The starting design is a nanobody modelled against a DHHA1 domain-containing protein from Candidatus Saccharibacteria, which it meets with all three CDR loops and part of its framework.

Target sequence: MWRLVALLETYPDGKLTARLRGNLPIADTVAGYFGGGGHPYAAGFRVYESYDEIVRELVTATDQALQEAEQG

Starting nanobody: EVQLVESGGGVVQPGGSLRLSCVASRIIVSENNMAWYRQTPGNQRDWLATINSAGLTLYADSVKGRFTVSRDNAKNTVYLQMNSLRPEDTALYYCRDLTTNYWGQGTLVTVSS

Predicted structure:
């Protein structure tokens, strides 16, 4: 069962952009941990982090956002 | 130019605590995404914790429950409170502004019995 899908783009200057989509209303919450935002089912962010860093951080952020959604 | 200056590192026994500080200039920490990383010899810098502009915090699994990131906006400073320290926490600790991509020079933490 997928809950959140992220499309990651990296740039030569070290910037990474992420576009998030999901079947639960957590995309804006997850994006918010990285200074971004959007719609609950579609959101995004931009940071100066590597692909590998962001993948690990996204797993953690998604778990946290799901825990918060289950409590709300 | 953005400057980030870490301090508070030192030598501590296992189980001990340290608080690291990161004083920023030419940015406002409460408007930026600020993060802590650490680096051991021969390895890449590892992300530990982030505090974003809204004050929301996120932690790597390896430090969750032991480390706390916070900030003092009046002092333009980000903190990392490190509790229950272990020998594997020995590293050079860096502050990073994720919004502008500036790094501090690091502060060394040694956990040794």
């Amino acid at each position: 069962m997928w809950r959140l899908v992220a499309l990651l783009e990296t740039y030569p200057d070290g910037k990474l952009t992420a576009r998030l989509r999901g079947n639960l209303p957590i995309a804006d919450t997850v994006a918010g941990y990285f200074g971004g935002g959007g719609h609950p089912y579609a959101a995004g962010f931009r940071v100066y982090e590597s692909y590998d860093e962001i993948v690990r951080e996204l797993v953690t952020a998604t778990d946290q956002a799901l825990q918060e959604a289950e409590q709300g | 130019e953005v400057q980030l200056v870490e301090s508070g590192g030192g030598v501590v026994q296992p189980g001990g605590s340290l608080r690291l500080s990161c004083v920023a200039s030419r940015i406002i920490v409460s408007e930026n995404n600020m993060a802590w990383y650490r680096q051991t010899p021969g390895n890449q810098r590892d992300w530990l914790a982030t505090i974003n502009s809204a004050g929301l915090t996120l932690y790597a699994d390896s430090v969750k429950g032991r480390f706390t990131v916070s900030r003092d906006n009046a002092k333009n400073t980000v903190y990392l409170q490190m509790n229950s320290l272990r020998p594997e926490d020995t590293a050079l600790y860096y502050c990073r502004d994720l919004t502008t991509n500036y790094w501090g020079q690091g502060t060394l933490v040694t956990v040794s019995s």

Numbering runs sequentially along each chain, without an antibody scheme. In CDR1, binder N33 hydrogen-bonds to the backbone of target F34. CDR2 lies against target helix residues Y33, T60, A61 and Q64, while CDR3 pairs with the target strand at Y48. Framework residues Y37 and W47 face an acidic patch formed by target E49, E53 and E57.

All structures and outcomes here are computed, with nothing measured in a lab.

## Mutant 1

Binder S53 and A54 in CDR2 make no steady contact, while L98 in CDR3 pairs backbones with target Y48 and rests against E49. Is S53P+A54S+L98R a stronger binder?

Result: Yes, it is predicted to be stronger and becomes the running best. R98 keeps the backbone bond, touches target V47 and forms salt bridges with E49 and E57. P53 only grazes target G35, and S54 stays free. Matching the acidic patch with a positive charge probably helps, though no substitution is isolated here.

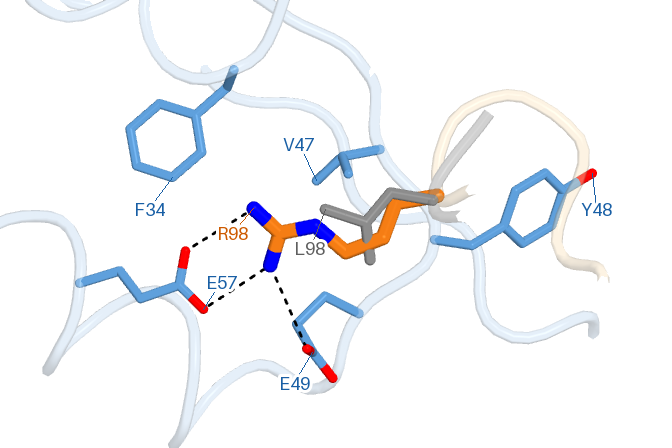
L98R near target V47, Y48, E49 and E57, with the old side chain gray, the new one orange and target residues blue. In every panel, a dashed line is a polar contact in that particular model; a bond that most other predictions lack is treated as absent in the text.

## Mutant 2

Binder T50 in CDR2 brushes target Y33 and E57, L58 lies on target T60, A61 and Q64, and R98 holds its salt bridges. Does T50R+L58Y+R98M gain or lose affinity?

Result: Predicted affinity falls sharply, and no reliable pose emerges. Lost charge pairing or crowding by two larger side chains could be responsible.

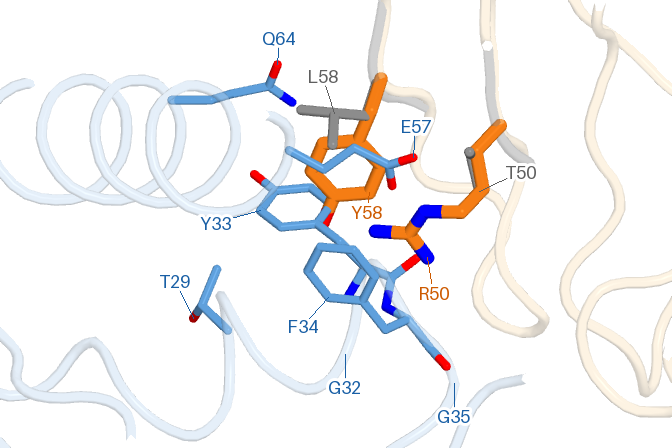
T50R+L58Y, overlaid on the earlier pose, near target Y33, E57 and Q64.

## Mutant 3

Binder L56 in CDR2 leans on target Y33. How does L56P change binding?

Result: It boosts predicted binding and joins the running best. Proline still touches target Y33. Nearby, binder N52 trades its hydrogen bond to the target's G32 backbone for bonds to the Y33 and G35 backbones, and meets F34. Proline's rigid ring may favor a loop shape that fits this surface.

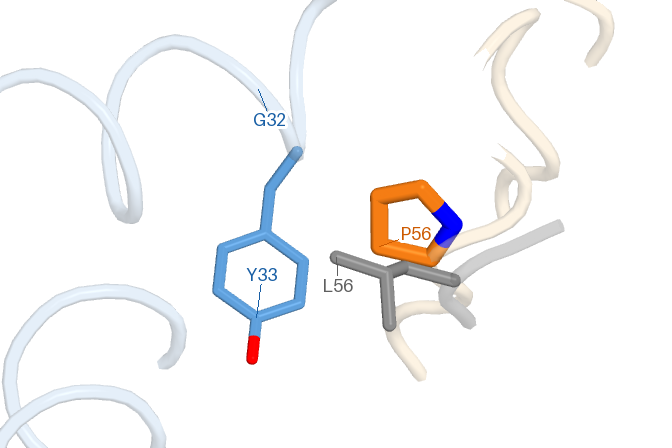
L56P beside target G32 and Y33.

## Mutant 4

Binder R98 pairs backbones with target Y48 and bridges to E49 and E57. Does R98N bind more strongly?

Result: No, it is predicted to be far weaker, with no dependable placement. Short, neutral asparagine cannot form those salt bridges, which suggests that arginine's reach and charge matter.

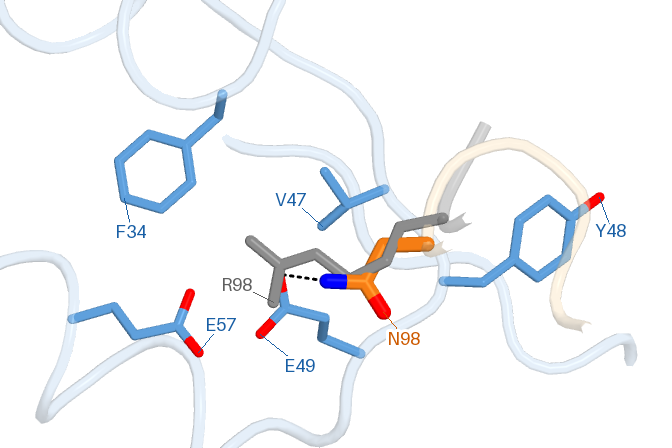
R98N with target Y48, E49 and E57.

## Mutant 5

Binder N33 bonds to the target's F34 backbone, and R96 in CDR3 bonds to the target's Y48 backbone and pairs with E49. Does N33Y+R96I raise or lower affinity?

Result: It greatly lowers computed affinity and leaves the pose uncertain. Both substitutions replace polar anchors, so either could be the cause.

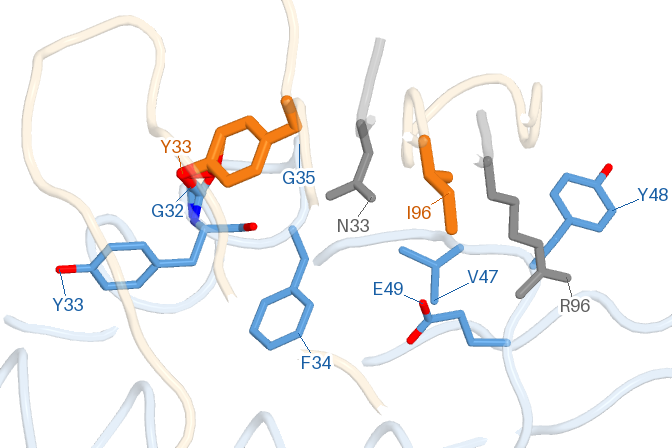
N33Y+R96I near target F34, Y48 and E49.

## Mutant 6

In CDR2, the backbone of binder T57 bonds to target Q64, and L58 sits against target Y33, T60 and A61. What does T57I+L58V do to binding?

Result: It improves predicted binding, and both substitutions enter the running best. The pose shifts, leaving I57 without a steady partner and V58 on target R56, E57 and T60. Binder T50 gains a hydrogen bond to target E57, binder W47 exchanges target E57 for R56, and binder N52 lets go of target Y33. The smaller valine may let the helix settle differently, but the two substitutions are not tested apart.

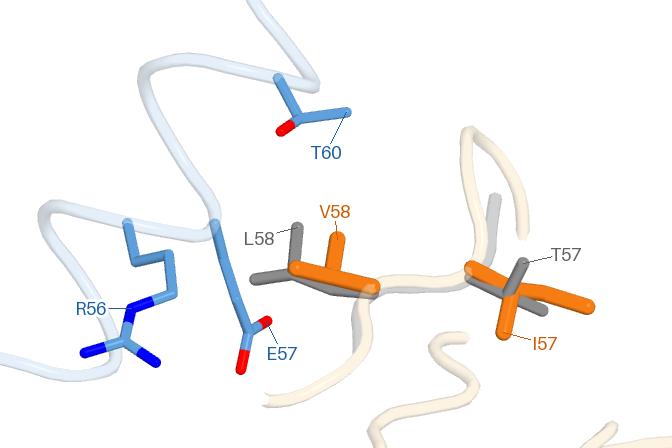
T57I+L58V near target R56, E57 and T60, with the old binder overlaid on the new pose.

## Mutant 7

Binder N33 contacts target F34 and V47, P53 now touches target F34, and P56 nestles among target Y33, T60, A61 and Q64. Is N33Y+P53R+P56L a tighter binder?

Result: No, it is predicted to be much weaker, and no convincing pose is found. Three bulkier side chains and the loss of both prolines may spoil a close fit.

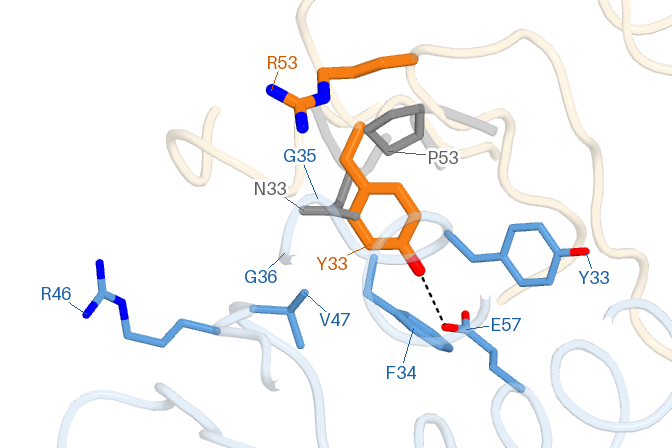
N33Y+P53R near target Y33, F34 and V47.

## Mutant 8

Binder P53 touches target F34, S54 pairs backbones with target Y33, and V58 rests on target R56, E57 and T60. Does P53S+S54D+V58H gain or lose affinity?

Result: It loses a great deal of predicted affinity and cannot be placed with confidence. A looser loop, added negative charge or bulk against the helix might each contribute.

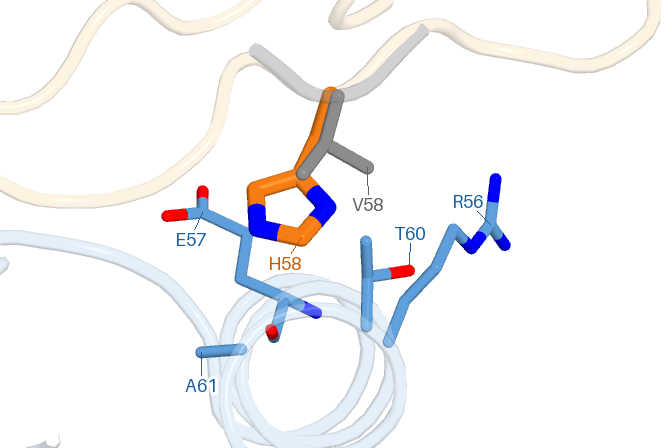
V58H, overlaid on the earlier pose, near target R56, E57, T60 and A61.

## Mutant 9

Binder P53 lies against target F34. How does P53S alone affect binding?

Result: It severely erodes modelled binding. Serine makes no steady contact, the pose moves, and binder N52 loses its hydrogen bond to target E57. Proline probably supplies both a nonpolar surface and a restraint on the loop.

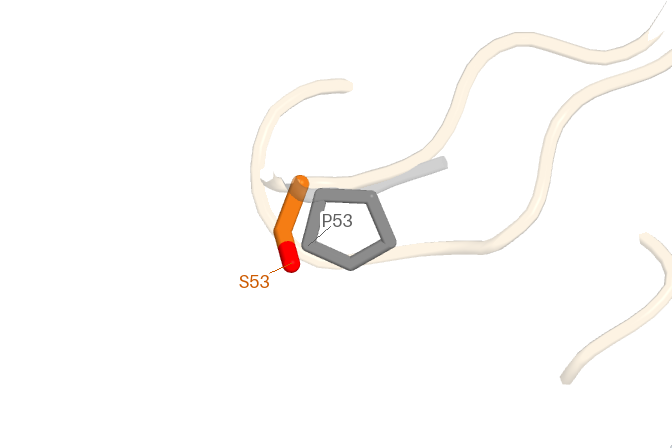
P53S, with the old binder overlaid on the new pose.

## Mutant 10

Binder N33 bonds to the target's F34 backbone, V58 covers target R56, E57 and T60, and T100 in CDR3 skims target Y48. Is N33D+V58N+T100S a stronger binder?

Result: No, it is expected to be far weaker, with no trustworthy pose. Aspartate lacks asparagine's side-chain hydrogen-bond donor, and V58N makes a packing residue polar. Either might explain the drop.

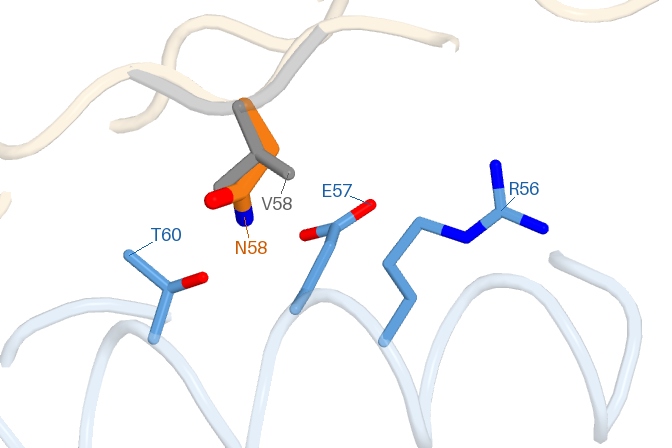
V58N, overlaid on the earlier pose, near target R56, E57 and T60.

## Mutant 11

Binder T50 touches and hydrogen-bonds to target E57. Does affinity rise or fall with T50H?

Result: Predicted affinity falls. Histidine bonds to target E49, E53 and E57, but binder W47 and V58 lose target R56, and binder R96 loses its bond to the target's Y48 backbone. The larger ring seems to win its hydrogen bonds at its neighbors' expense.

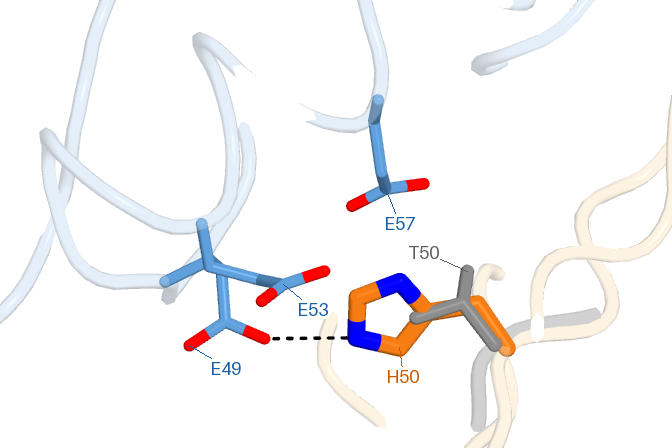
T50H with target E49, E53 and E57.

## Mutant 12

Binder N33 bonds to target F34, P56 fits among target Y33, T60, A61 and Q64, and T100 grazes target Y48. How does N33V+P56S+T100N change binding?

Result: It greatly weakens predicted binding. In a shifted pose, V33 touches target F34 without the hydrogen bond, S56 keeps only target Y33, and N100 remains peripheral. The losses at binder positions 33 and 56 are the likelier causes.

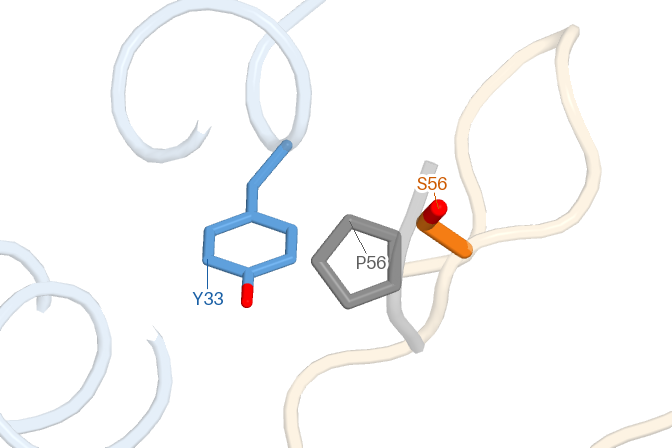
P56S beside target Y33, with the old binder overlaid on the new pose.

## Mutant 13

Binder N52 in CDR2 touches target F34 and hydrogen-bonds to E57. Does N52L bind more tightly?

Result: No, computed binding is much weaker. Leucine lies against target Y33 and F34 but cannot bond to E57, and binder N33 loses its bond to the target's F34 backbone. Extra nonpolar contact apparently cannot replace these polar links.

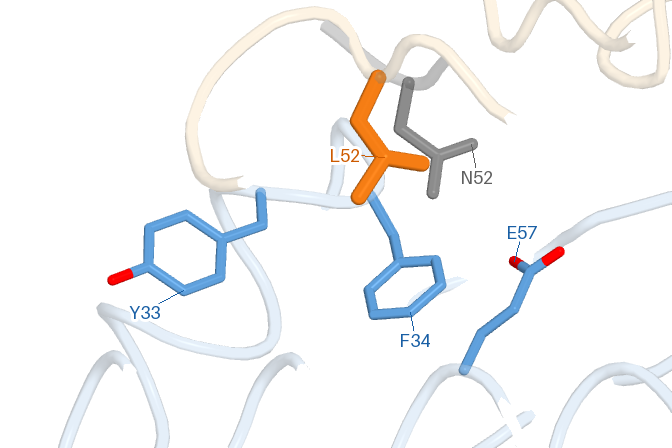
N52L with target Y33, F34 and E57.

## Mutant 14

Binder P53 rests on target F34, while R96 engages target Y48 and forms a salt bridge with E49. Does P53D+R96K gain or lose affinity?

Result: Predicted affinity drops steeply. The pose shifts, D53 finds no steady partner, and K96 keeps only the bond to the target's Y48 backbone. Given P53S, removing proline may be enough, so lysine's share is unclear.

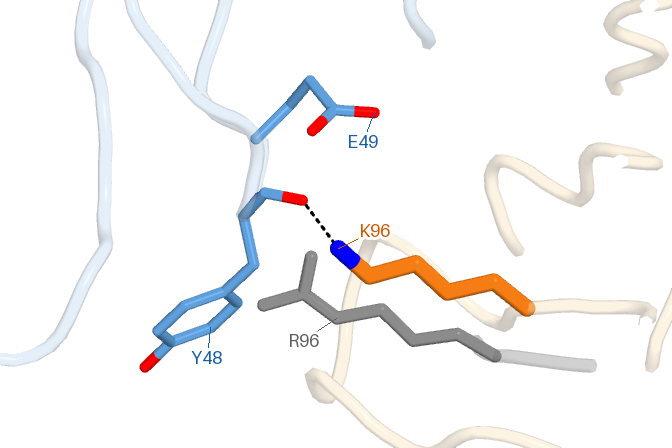
R96K with target Y48 and E49.

## Mutant 15

Binder N52 contacts target F34 and E57, and G55 in CDR2 lightly brushes target Y33 and Q64. What does N52L+G55Q do to binding?

Result: It sharply erodes predicted binding. Both new side chains settle along the target stretch from G32 to G35, but the pose moves and binder T50 loses its bond to target E57. Glutamine does not appear to compensate for N52L.

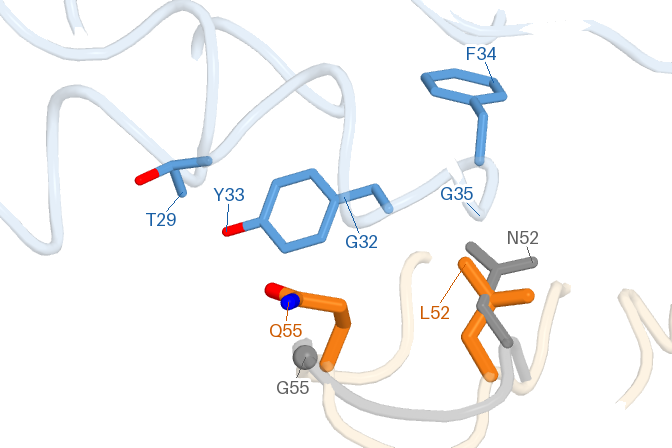
N52L+G55Q near target G32, Y33, F34 and G35, with the old binder overlaid on the new pose.

## Mutant 16

Binder S54 pairs backbones with target Y33, P56 contacts target Y33, T60, A61 and Q64, and N101 in CDR3 touches target Y48. Is S54Y+P56S+N101D a stronger binder?

Result: No, it is predicted to be far weaker. In the altered pose, Y54 has no steady contact, S56 retains only target Y33, and D101 still meets target Y48. A disturbed CDR2 is a plausible cause, though added negative charge may also count.

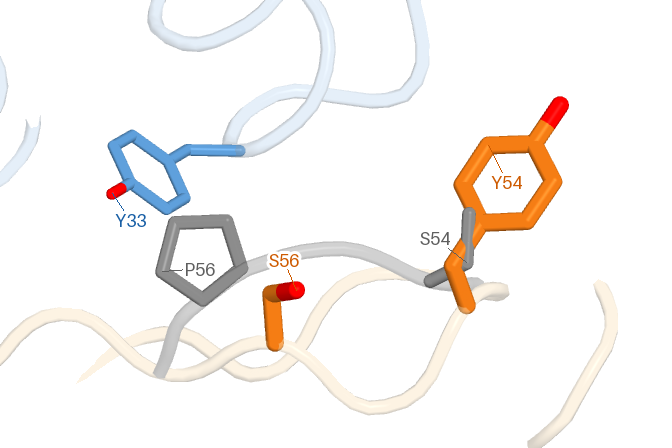
S54Y+P56S beside target Y33, with the old binder overlaid on the new pose.

## What the target wants

The overall best is mutant 6, which carries S53P+A54S+L56P+T57I+L58V+L98R. It is predicted to bind far better than the start, with moderate confidence in the modelled interface.

Final nanobody: EVQLVESGGGVVQPGGSLRLSCVASRIIVSENNMAWYRQTPGNQRDWLATINPSGPIVYADSVKGRFTVSRDNAKNTVYLQMNSLRPEDTALYYCRDRTTNYWGQGTLVTVSS

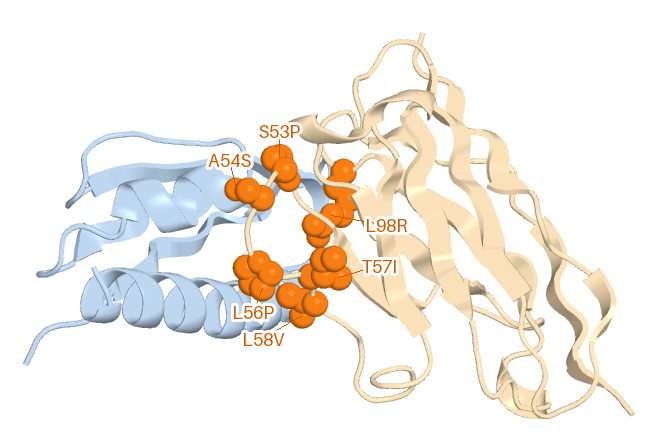
The final complex, with the target pale blue, the binder pale orange and side chains that differ from the start as orange spheres.

At the target's strand and acidic patch, the predictions favor long, positive side chains. Binder R98 reaches target E49 and E57, and R96, whose role is never isolated, engages target Y48 and E49.

Along the helices, they favor a compact, rigid CDR2: P53 against target F34, P56 between target Y33 and the T60 to Q64 stretch, and V58, which arrives together with I57, against target R56, E57 and T60. They also favor modest-sized polar residues, with binder T50 and N52 bonding to target E57, and binder N33 to the target's F34 backbone.

The predictions argue against removing either proline, replacing R98 with a neutral residue, making position 52 nonpolar or enlarging position 50. On this surface, added contacts tend not to pay when they displace existing hydrogen bonds and packing without improving the overall fit.